# Substitutions in a nanobody against a bacterial DUF1902 protein

The target, a bacterial DUF1902 domain-containing protein: MPNLLFVRAEWDAEAGVWVATSDDVPGLATEAETMEALSAKLDEMIPELLDANGYPDGSEVSFELLARKFSVAHRRTPA

The starting binder, a nanobody (VHH): EVQLVESGGGLVQAGGSLRLSCVASGITLDSQWSAWYRQPPGNERDWVATIGKAHKYYADSVKGRFTVSRDNAKNTLYLQMNSLEPEDTATYYCWDHPSKIWGQGTLVTVSS

This is the structural model for those sequences.
Amino acid sequence: MPNLLFVRAEWDAEAGVWVATSDDVPGLATEAETMEALSAKLDEMIPELLDANGYPDGSEVSFELLARKFSVAHRRTPA
Amino acid sequence: EVQLVESGGGLVQAGGSLRLSCVASGITLDSQWSAWYRQPPGNERDWVATIGKAHKYYADSVKGRFTVSRDNAKNTLYLQMNSLEPEDTATYYCWDHPSKIWGQGTLVTVSS
């Protein structure tokens, strides 16, 4: 198991949620409306998915959450 | 109290289809993360599919053949398995993240 797990969060504008996935944690696919909620969810889910996949229990696991959001900022429109 | 009960397994020939069900009691599956795993005989438990609030995710080995779905009115998680192969032979388990429990499993045997 790697010492550092990478988790990617992508903004889904159609669904209005952040979607978290990871190539390092099999089965990790979750969403939340805010990054704070997503991070709290990942703190609980990652250990549980590792346990479900038979990784040694009792180990600390480190992960990095990298989020990306495309946005367009609008300047004031002429009347 | 909280239970997940899988059903729908059985013996099927290669190329056939089965639909697995996982009925939850004591919890609500609505808007929760739920998943299907399988354990082939003599092997480790493998991830199959996950259904969340907005999206569905599949292992590469089942993509295009399996479909996960959820019926919130029946509090039931489904796995539609098409084009079954002998390599799909396993005991299939559902998993519900918030309750942190597994079902008892349902055996799927795919013969050639």
């Amino acid at each position: 198991m790697p010492n550092l797990l990478f988790v990617r969060a992508e903004w889904d504008a159609e669904a209005g949620v952040w979607v978290a996935t990871s190539d390092d944690v099999p089965g990790l696919a979750t969403e939340a409306e805010t990054m704070e909620a997503l991070s709290a969810k990942l703190d609980e889910m990652i250990p549980e998915l590792l346990d479900a996949n038979g990784y040694p229990d009792g180990s600390e696991v480190s992960f990095e959450l990298l989020a990306r959001k495309f946005s367009v900022a609008h300047r004031r429109t002429p009347a | 109290e909280v239970q997940l009960v899988e059903s729908g397994g059985g013996l099927v020939q290669a190329g056939g289809s089965l639909r697995l069900s996982c009925v939850a009691s004591g919890i609500t599956l609505d808007s929760q993360w739920s998943a299907w795993y399988r354990q082939p005989p003599g092997n480790e438990r493998d991830w199959v599919a996950t259904i969340g609030k907005a999206h569905k995710y599949y292992a590469d080995s089942v993509k295009g053949r399996f479909t996960v779905s959820r019926d919130n009115a029946k509090n039931t998680l489904y796995l539609q398995m098409n084009s079954l192969e002998p390599e799909d032979t396993a005991t299939y388990y559902c998993w519900d993240h918030p309750s942190k429990i597994w079902g008892q499993g349902t055996l799927v045997t795919v013969s050639s």

The target site includes strands bearing Val19, Thr21 and Glu31, loop residues such as Gly27 and Ala29, and a helical surface running from Lys41 to Asn53. Numbering is sequential along each chain, with no antibody scheme applied, and residues belong to the binder unless marked as the target's. All structures and binding outcomes here are computed predictions, not measurements.

Each trial modifies the reference, the best design so far. At first this is the starting nanobody, which cannot be placed on the target with confidence.

## Trial 1: Lys53 to Arg, Ala54 to Thr

Problem: Is there any binding penalty from these two CDR2 substitutions?

Solution: None is predicted, and no bonus either. Arg keeps the positive charge and Thr adds a hydroxyl, but the binder's position remains uncertain. The reference stays.

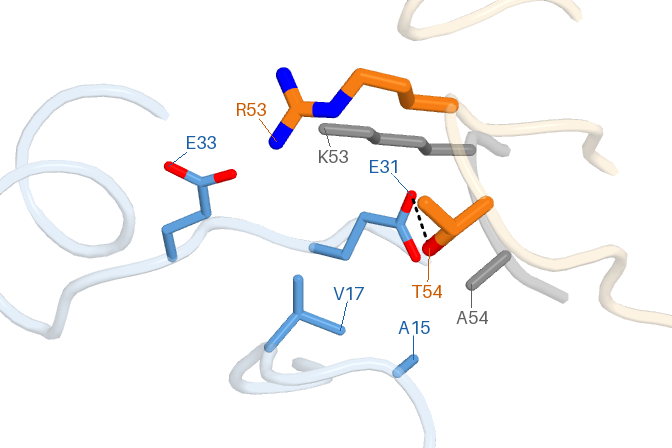
Lys53 to Arg and Ala54 to Thr, with old side chains in gray, new ones in orange, and target Ala15, Val17, Glu31 and Glu33 in blue. Here and below, any dashes link polar atoms that lie close in one sampled model; a bond that most other predictions lack is treated as absent in the text.

## Trial 2: Lys53 to His

Problem: Would His at position 53 make the binder better?

Solution: Probably not; predicted binding looks unchanged. A mostly neutral ring replaces a flexible cation, with no reliable contacts to compare. It is not kept.

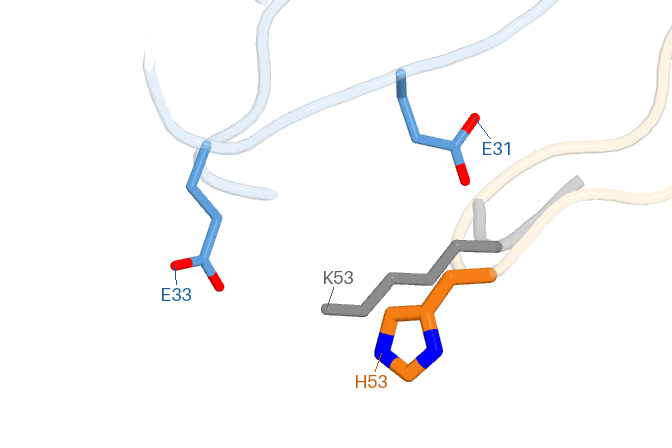
Lys53 to His, with target Glu31 and Glu33.

## Trial 3: Thr50 to Leu, Lys100 to His

Problem: Would this pair strengthen how the binder grips the target?

Solution: No, it weakens the predicted grip. CDR2 gains hydrophobic bulk and CDR3 loses charge, but without a dependable pose the cause is unclear.

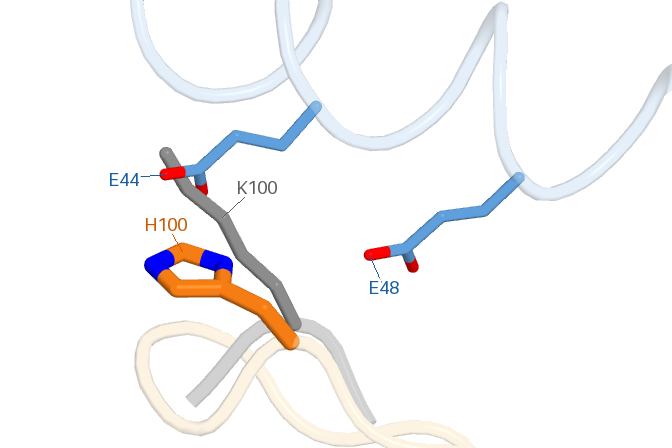
Lys100 to His near target Glu44 and Glu48, with the old binder laid onto the new pose.

## Trial 4: Thr50 to Leu, His55 to Gln, Trp95 to Phe

Problem: Do these three substitutions carry a binding penalty?

Solution: Yes, a penalty is predicted. Leu50 appears in a second losing design, although removing a ring at 55 or shrinking one at 95 could also matter. The placement is too uncertain to tell.

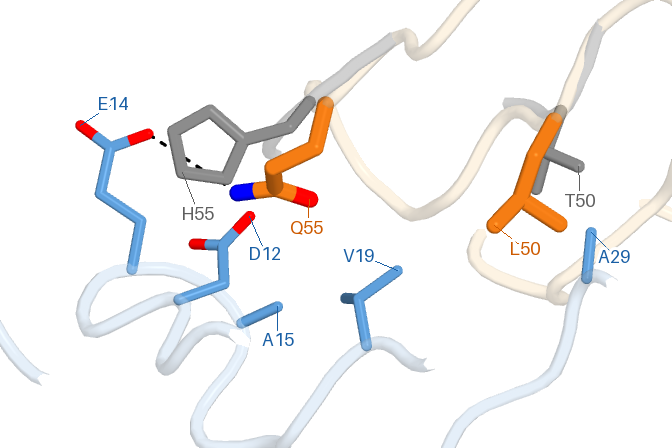
Thr50 to Leu and His55 to Gln near target Asp12, Val19 and Ala29, with the old binder laid onto the new pose.

## Trial 5: Gly52 to Phe, Lys53 to Leu, Lys100 to Leu

Problem: Would three hydrophobic side chains make the binder better?

Solution: Probably not; computed binding looks worse. Removing two positive charges may be costly against an acidic target, though there are no trustworthy contacts to support that idea.

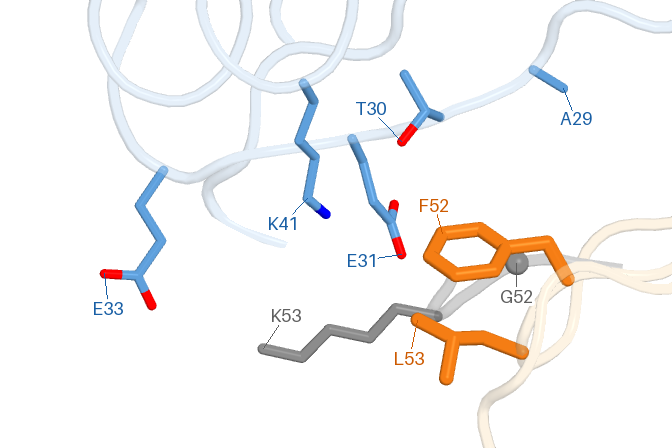
Gly52 to Phe and Lys53 to Leu, with target Ala29, Glu31, Glu33 and Lys41.

## Trial 6: His55 to Arg, Tyr57 to Ser

Problem: Would these CDR2 substitutions tighten the grip?

Solution: No, predicted binding stays roughly where it was. A pose does emerge, with Arg55 resting on target Val19 and Ser57 grazing target Ala29, but the starting design remains the reference.

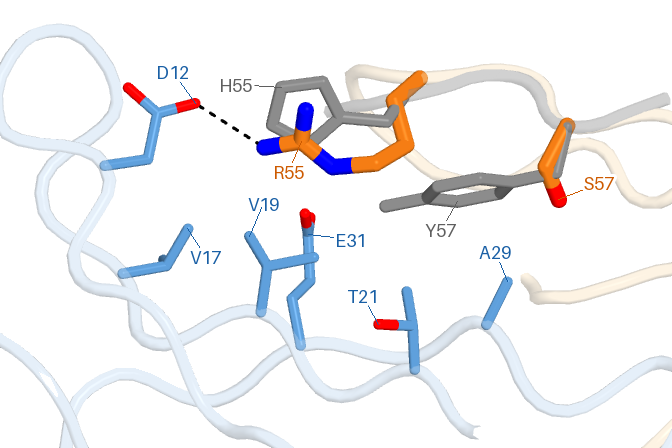
His55 to Arg and Tyr57 to Ser, with target Asp12, Val19, Thr21 and Ala29.

## Trial 7: Tyr57 to Phe, His97 to Leu, Lys100 to Arg

Problem: Is there any binding penalty from this trio?

Solution: None; it is a predicted bonus. Phe57 lies across target Val19, Thr21 and Ala29, a largely nonpolar patch suited to a plain aromatic ring. In CDR3, Leu97 sits against target Met45 and Glu48, while Arg100 forms a salt bridge with that glutamate. Engaging strand and helix together plausibly explains the gain, though no single substitution can be credited. All three enter the reference.

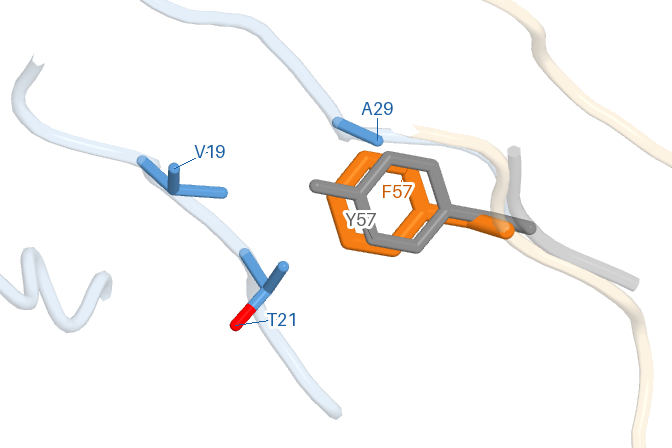
Tyr57 to Phe, with target Val19, Thr21 and Ala29.

## Trial 8: Gly52 to Thr, Ala54 to His

Problem: Would two larger, polar CDR2 residues make the binder better?

Solution: Probably, yes; modelled binding improves. Gly52 only brushes target Glu31, whereas Thr52 hydrogen-bonds to it. His54 keeps the backbone hydrogen bond that Ala54 makes to this glutamate, adds one from its ring, and leans on target Ala15. Framework Arg45 also gains a bond to the backbone of target Ala52. Surrounding a carboxylate with donors likely helps, and both substitutions are kept.

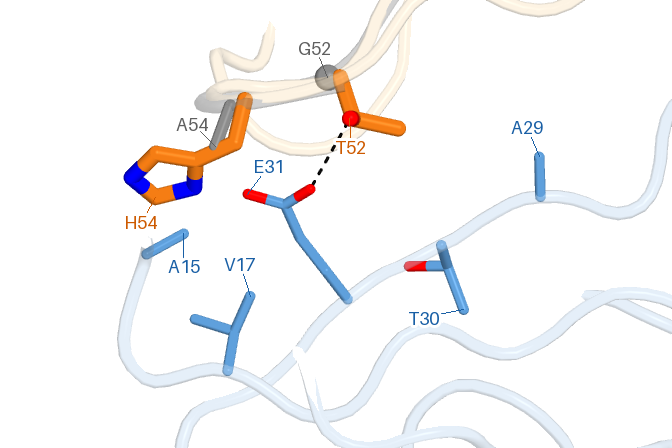
Gly52 to Thr and Ala54 to His, with target Ala15, Ala29 and Glu31.

## Trial 9: Thr50 to Tyr, Thr52 to Leu, Leu97 to Ile

Problem: Would these substitutions strengthen the binder's hold?

Solution: No, the predicted hold is far weaker, and the pose becomes uncertain again. Leu52 lacks the hydroxyl that bonds to target Glu31. Tyr50 may crowd target Gly27 and Ala29, which Thr50 just reaches, and Ile97 may fit the helix differently. Any of these could contribute.

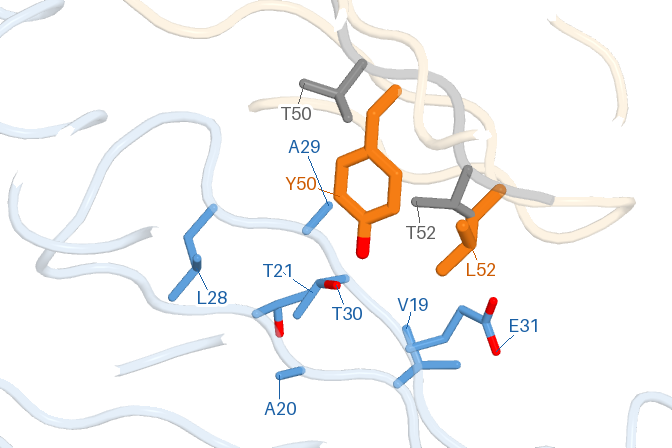
Thr50 to Tyr and Thr52 to Leu, with target Val19, Thr21, Ala29 and Glu31.

## Trial 10: Gln32 to Glu, Ser99 to Ala, Arg100 to Lys

Problem: Do these substitutions cost any binding?

Solution: No cost is predicted, and no bonus either. In CDR1, Glu32 turns a hydrogen bond with target Lys41 into a salt bridge. Lys100 keeps the bridge to target Glu48 but loses the one Arg makes to target Asp51, so gain and loss may cancel. Position 99 makes no lasting contact either way. The reference stays.

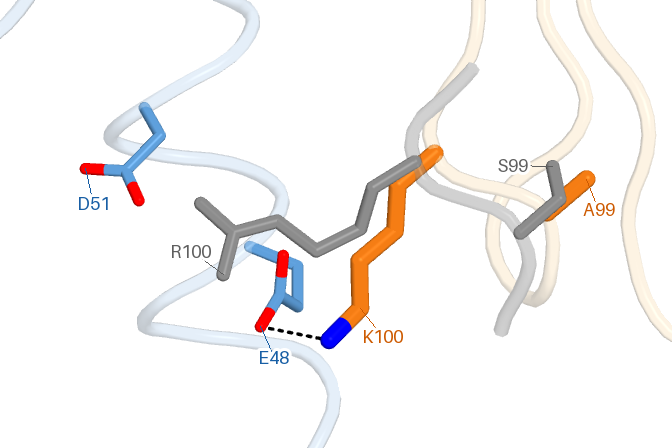
Ser99 to Ala and Arg100 to Lys, with target Glu48 and Asp51.

## Trial 11: Trp33 to Tyr

Problem: Would a smaller aromatic residue in CDR1 make the binder better?

Solution: Probably, yes; predicted binding improves. Like Trp, Tyr33 hydrogen-bonds to the backbone of target Gly27 and contacts target Met45 and Leu49. It trades a bond to the backbone of target Ala29 for packing against that residue, and binder Arg45 loses its bond to target Ala52. Fit appears to outweigh the lost hydrogen bonds. Tyr33 joins the reference.

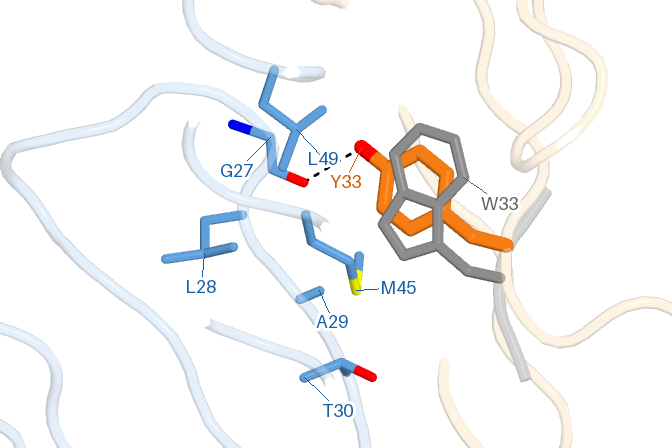
Trp33 to Tyr, with target Gly27, Ala29, Met45 and Leu49.

## Trial 12: Gln32 to Gly, Tyr33 to Asn

Problem: Would shrinking both CDR1 residues strengthen the grip?

Solution: No, it weakens the computed grip. Gly32 gives up a faint contact with target Lys41. Asn33 hydrogen-bonds to target Ala29 and Thr30 but no longer covers target Met45 and Leu49, and framework Tyr37 loses its bond to target Asn53. The new polar bonds and closer packing by Thr52 apparently cannot make up for these losses.

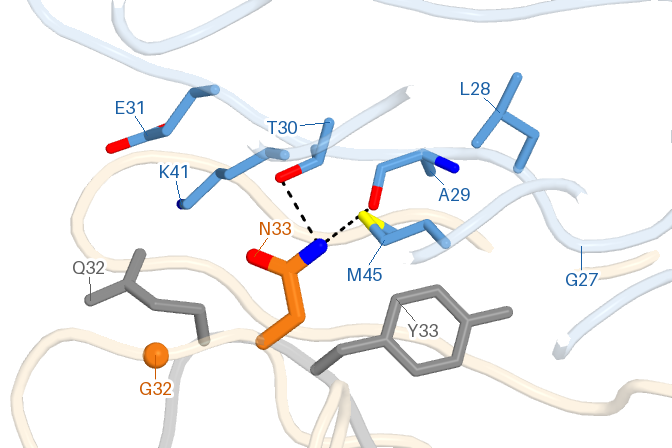
Gln32 to Gly and Tyr33 to Asn, with target Ala29, Thr30, Lys41 and Met45.

## Trial 13: Gln32 to Glu, Lys53 to Arg

Problem: Is there any binding penalty from this pairing?

Solution: None; the prediction shows a bonus. Glu32 forms a salt bridge with target Lys41, which Gln only skims. Arg53, like Lys, hardly reaches target Glu31. Elsewhere, Thr52 settles against that glutamate and Leu97 against target Leu49. The bridge may pay off here, unlike in trial 10, because Arg100 is retained, but neither substitution is tested alone. Both are carried forward.

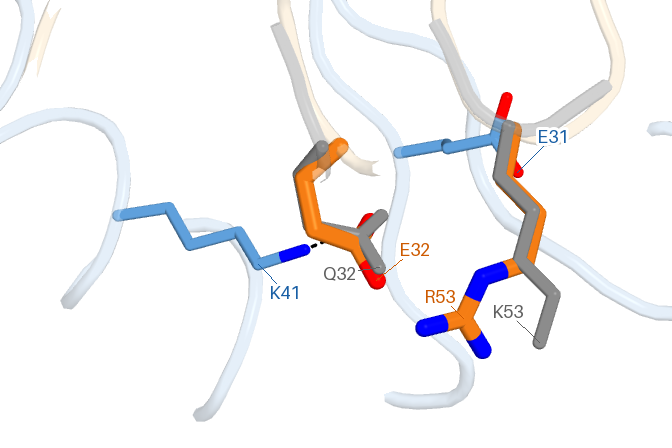
Gln32 to Glu and Lys53 to Arg, with target Glu31 and Lys41.

## Trial 14: His54 to Tyr, Trp95 to Gly

Problem: Would these two substitutions improve the binder?

Solution: Probably not; modelled binding looks worse. Tyr54 reaches target Val17 but loses the side-chain hydrogen bond to target Glu31. Gly95 removes the ring covering target Glu48, Leu49 and Ala52, likely leaving a gap, and Tyr37 again loses its bond to target Asn53. Either substitution could be responsible.

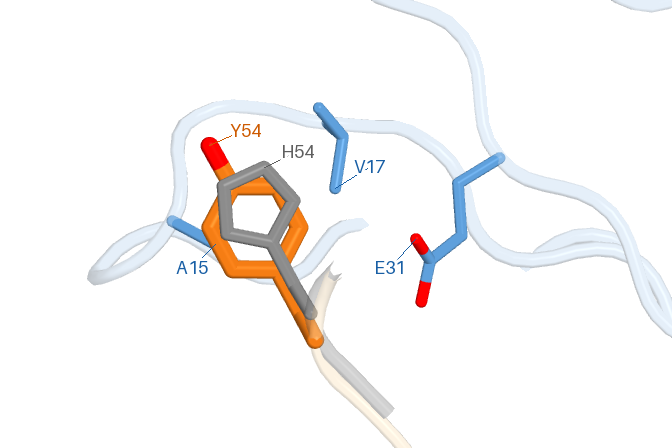
His54 to Tyr, with target Ala15, Val17 and Glu31.

## Trial 15: His55 to Asn, Phe57 to Lys

Problem: Would replacing these two CDR2 rings tighten the grip?

Solution: No, the grip is predicted to loosen. Asn55 still bonds to target Glu31 but loses the link His makes to target Asp12. Lys57 bonds to the target backbone at Ser22 and Leu28, giving up Phe's nonpolar packing. His54 also loses its ring's bond to target Glu31. The pair seems to disturb both the polar network and the hydrophobic patch beside it.

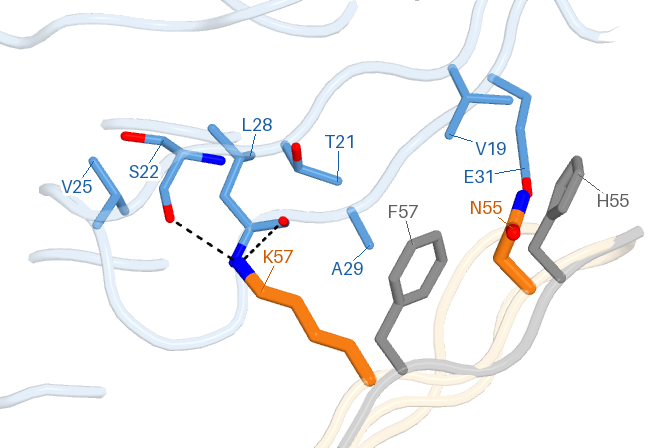
His55 to Asn and Phe57 to Lys, with target Val19, Thr21, Ser22, Leu28 and Glu31.

## Trial 16: Tyr33 to Ile, Arg53 to Asn

Problem: Does this pair bring a binding penalty?

Solution: Yes, a large predicted penalty. Ile33 still touches target Ala29 and Met45 but loses target Leu49 and the hydrogen bond to target Gly27, whose backbone now bonds to binder Thr50. Thr52 and Leu97 lose some packing too. Asn53 remains in marginal contact with target Glu31, without the complementary charge. Hydrophobicity alone may be insufficient at 33, although the lost charge could share the blame.

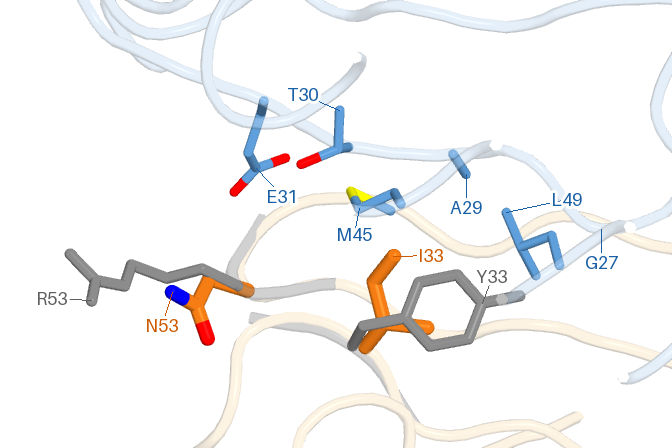
Tyr33 to Ile and Arg53 to Asn, with target Gly27, Ala29, Glu31, Met45 and Leu49.

## Trial 17: Pro98 to Phe, Ser99 to Ala

Problem: Would these CDR3 substitutions make the binder better?

Solution: Probably, yes; predicted binding is stronger. Pro98 has no stable contact, whereas Phe98 lies against target Glu44 and Met45, and Arg100 gains a salt bridge to that glutamate. Position 99 still has no consistent partner. Wider coverage of the helix is the likely reason, though Ala99 may influence the loop's shape. Both are kept.

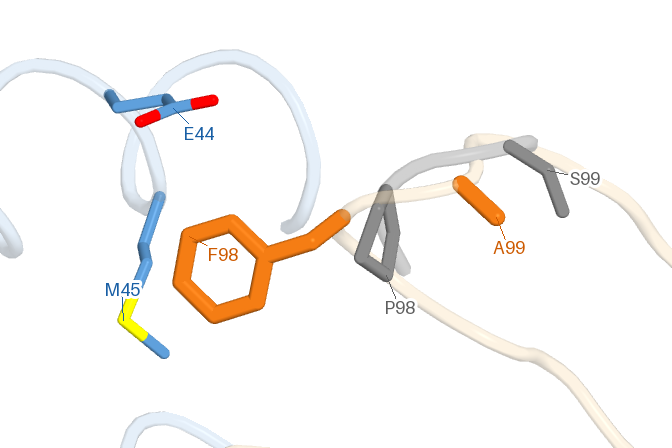
Pro98 to Phe and Ser99 to Ala, with target Glu44 and Met45.

## The resulting design and what the target wants

Trial 17 gives the best design overall, with a confidently modelled interface and far better predicted binding than the start: EVQLVESGGGLVQAGGSLRLSCVASGITLDSEYSAWYRQPPGNERDWVATITRHHKFYADSVKGRFTVSRDNAKNTLYLQMNSLEPEDTATYYCWDLFARIWGQGTLVTVSS

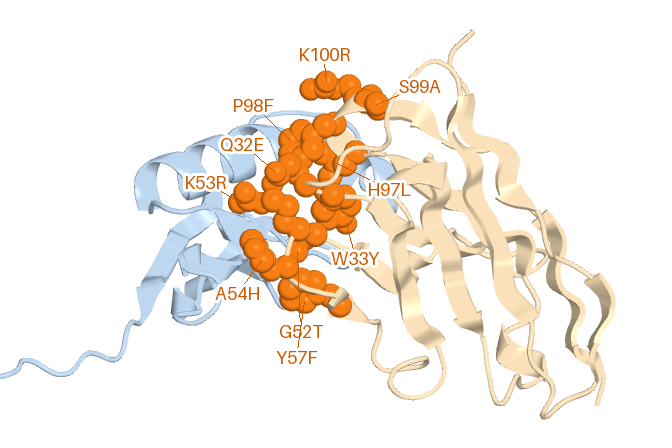
The final complex, with the target in pale blue, the binder in pale orange, and side chains that differ from the start as orange spheres.

Along the target's strands, the predictions favor hydrogen-bond donors around target Glu31, supplied by Thr52, His54 and His55, with His55 also reaching target Asp12. Beside them, they favor a nonpolar ring at 57 over target Val19, Thr21 and Ala29. At 33 they prefer Tyr, which combines hydrophobic packing with a bond to the backbone of target Gly27 and is the only gain traced to a single substitution.

On the helix, they favor broad hydrophobic cover from Trp95, Leu97 and Phe98 across target Met45, Leu49 and Ala52. Framework Tyr37 and Trp102 extend that cover, while Trp47 meets target Pro26 and Gly27. Complementary charges complete the modelled interface: Glu32 with target Lys41, Arg100 with target Glu44 and Glu48, and Arg53 with target Glu31 and Glu33, despite lying near the positive target Lys41.

The predictions disfavor designs that enlarge Thr50, put bulky hydrophobic residues at 52, or strip the aromatic ring from 33, 57 or 95. Each of these cautions comes from substitutions made in combination, so it is a guide and not a proven rule for that position.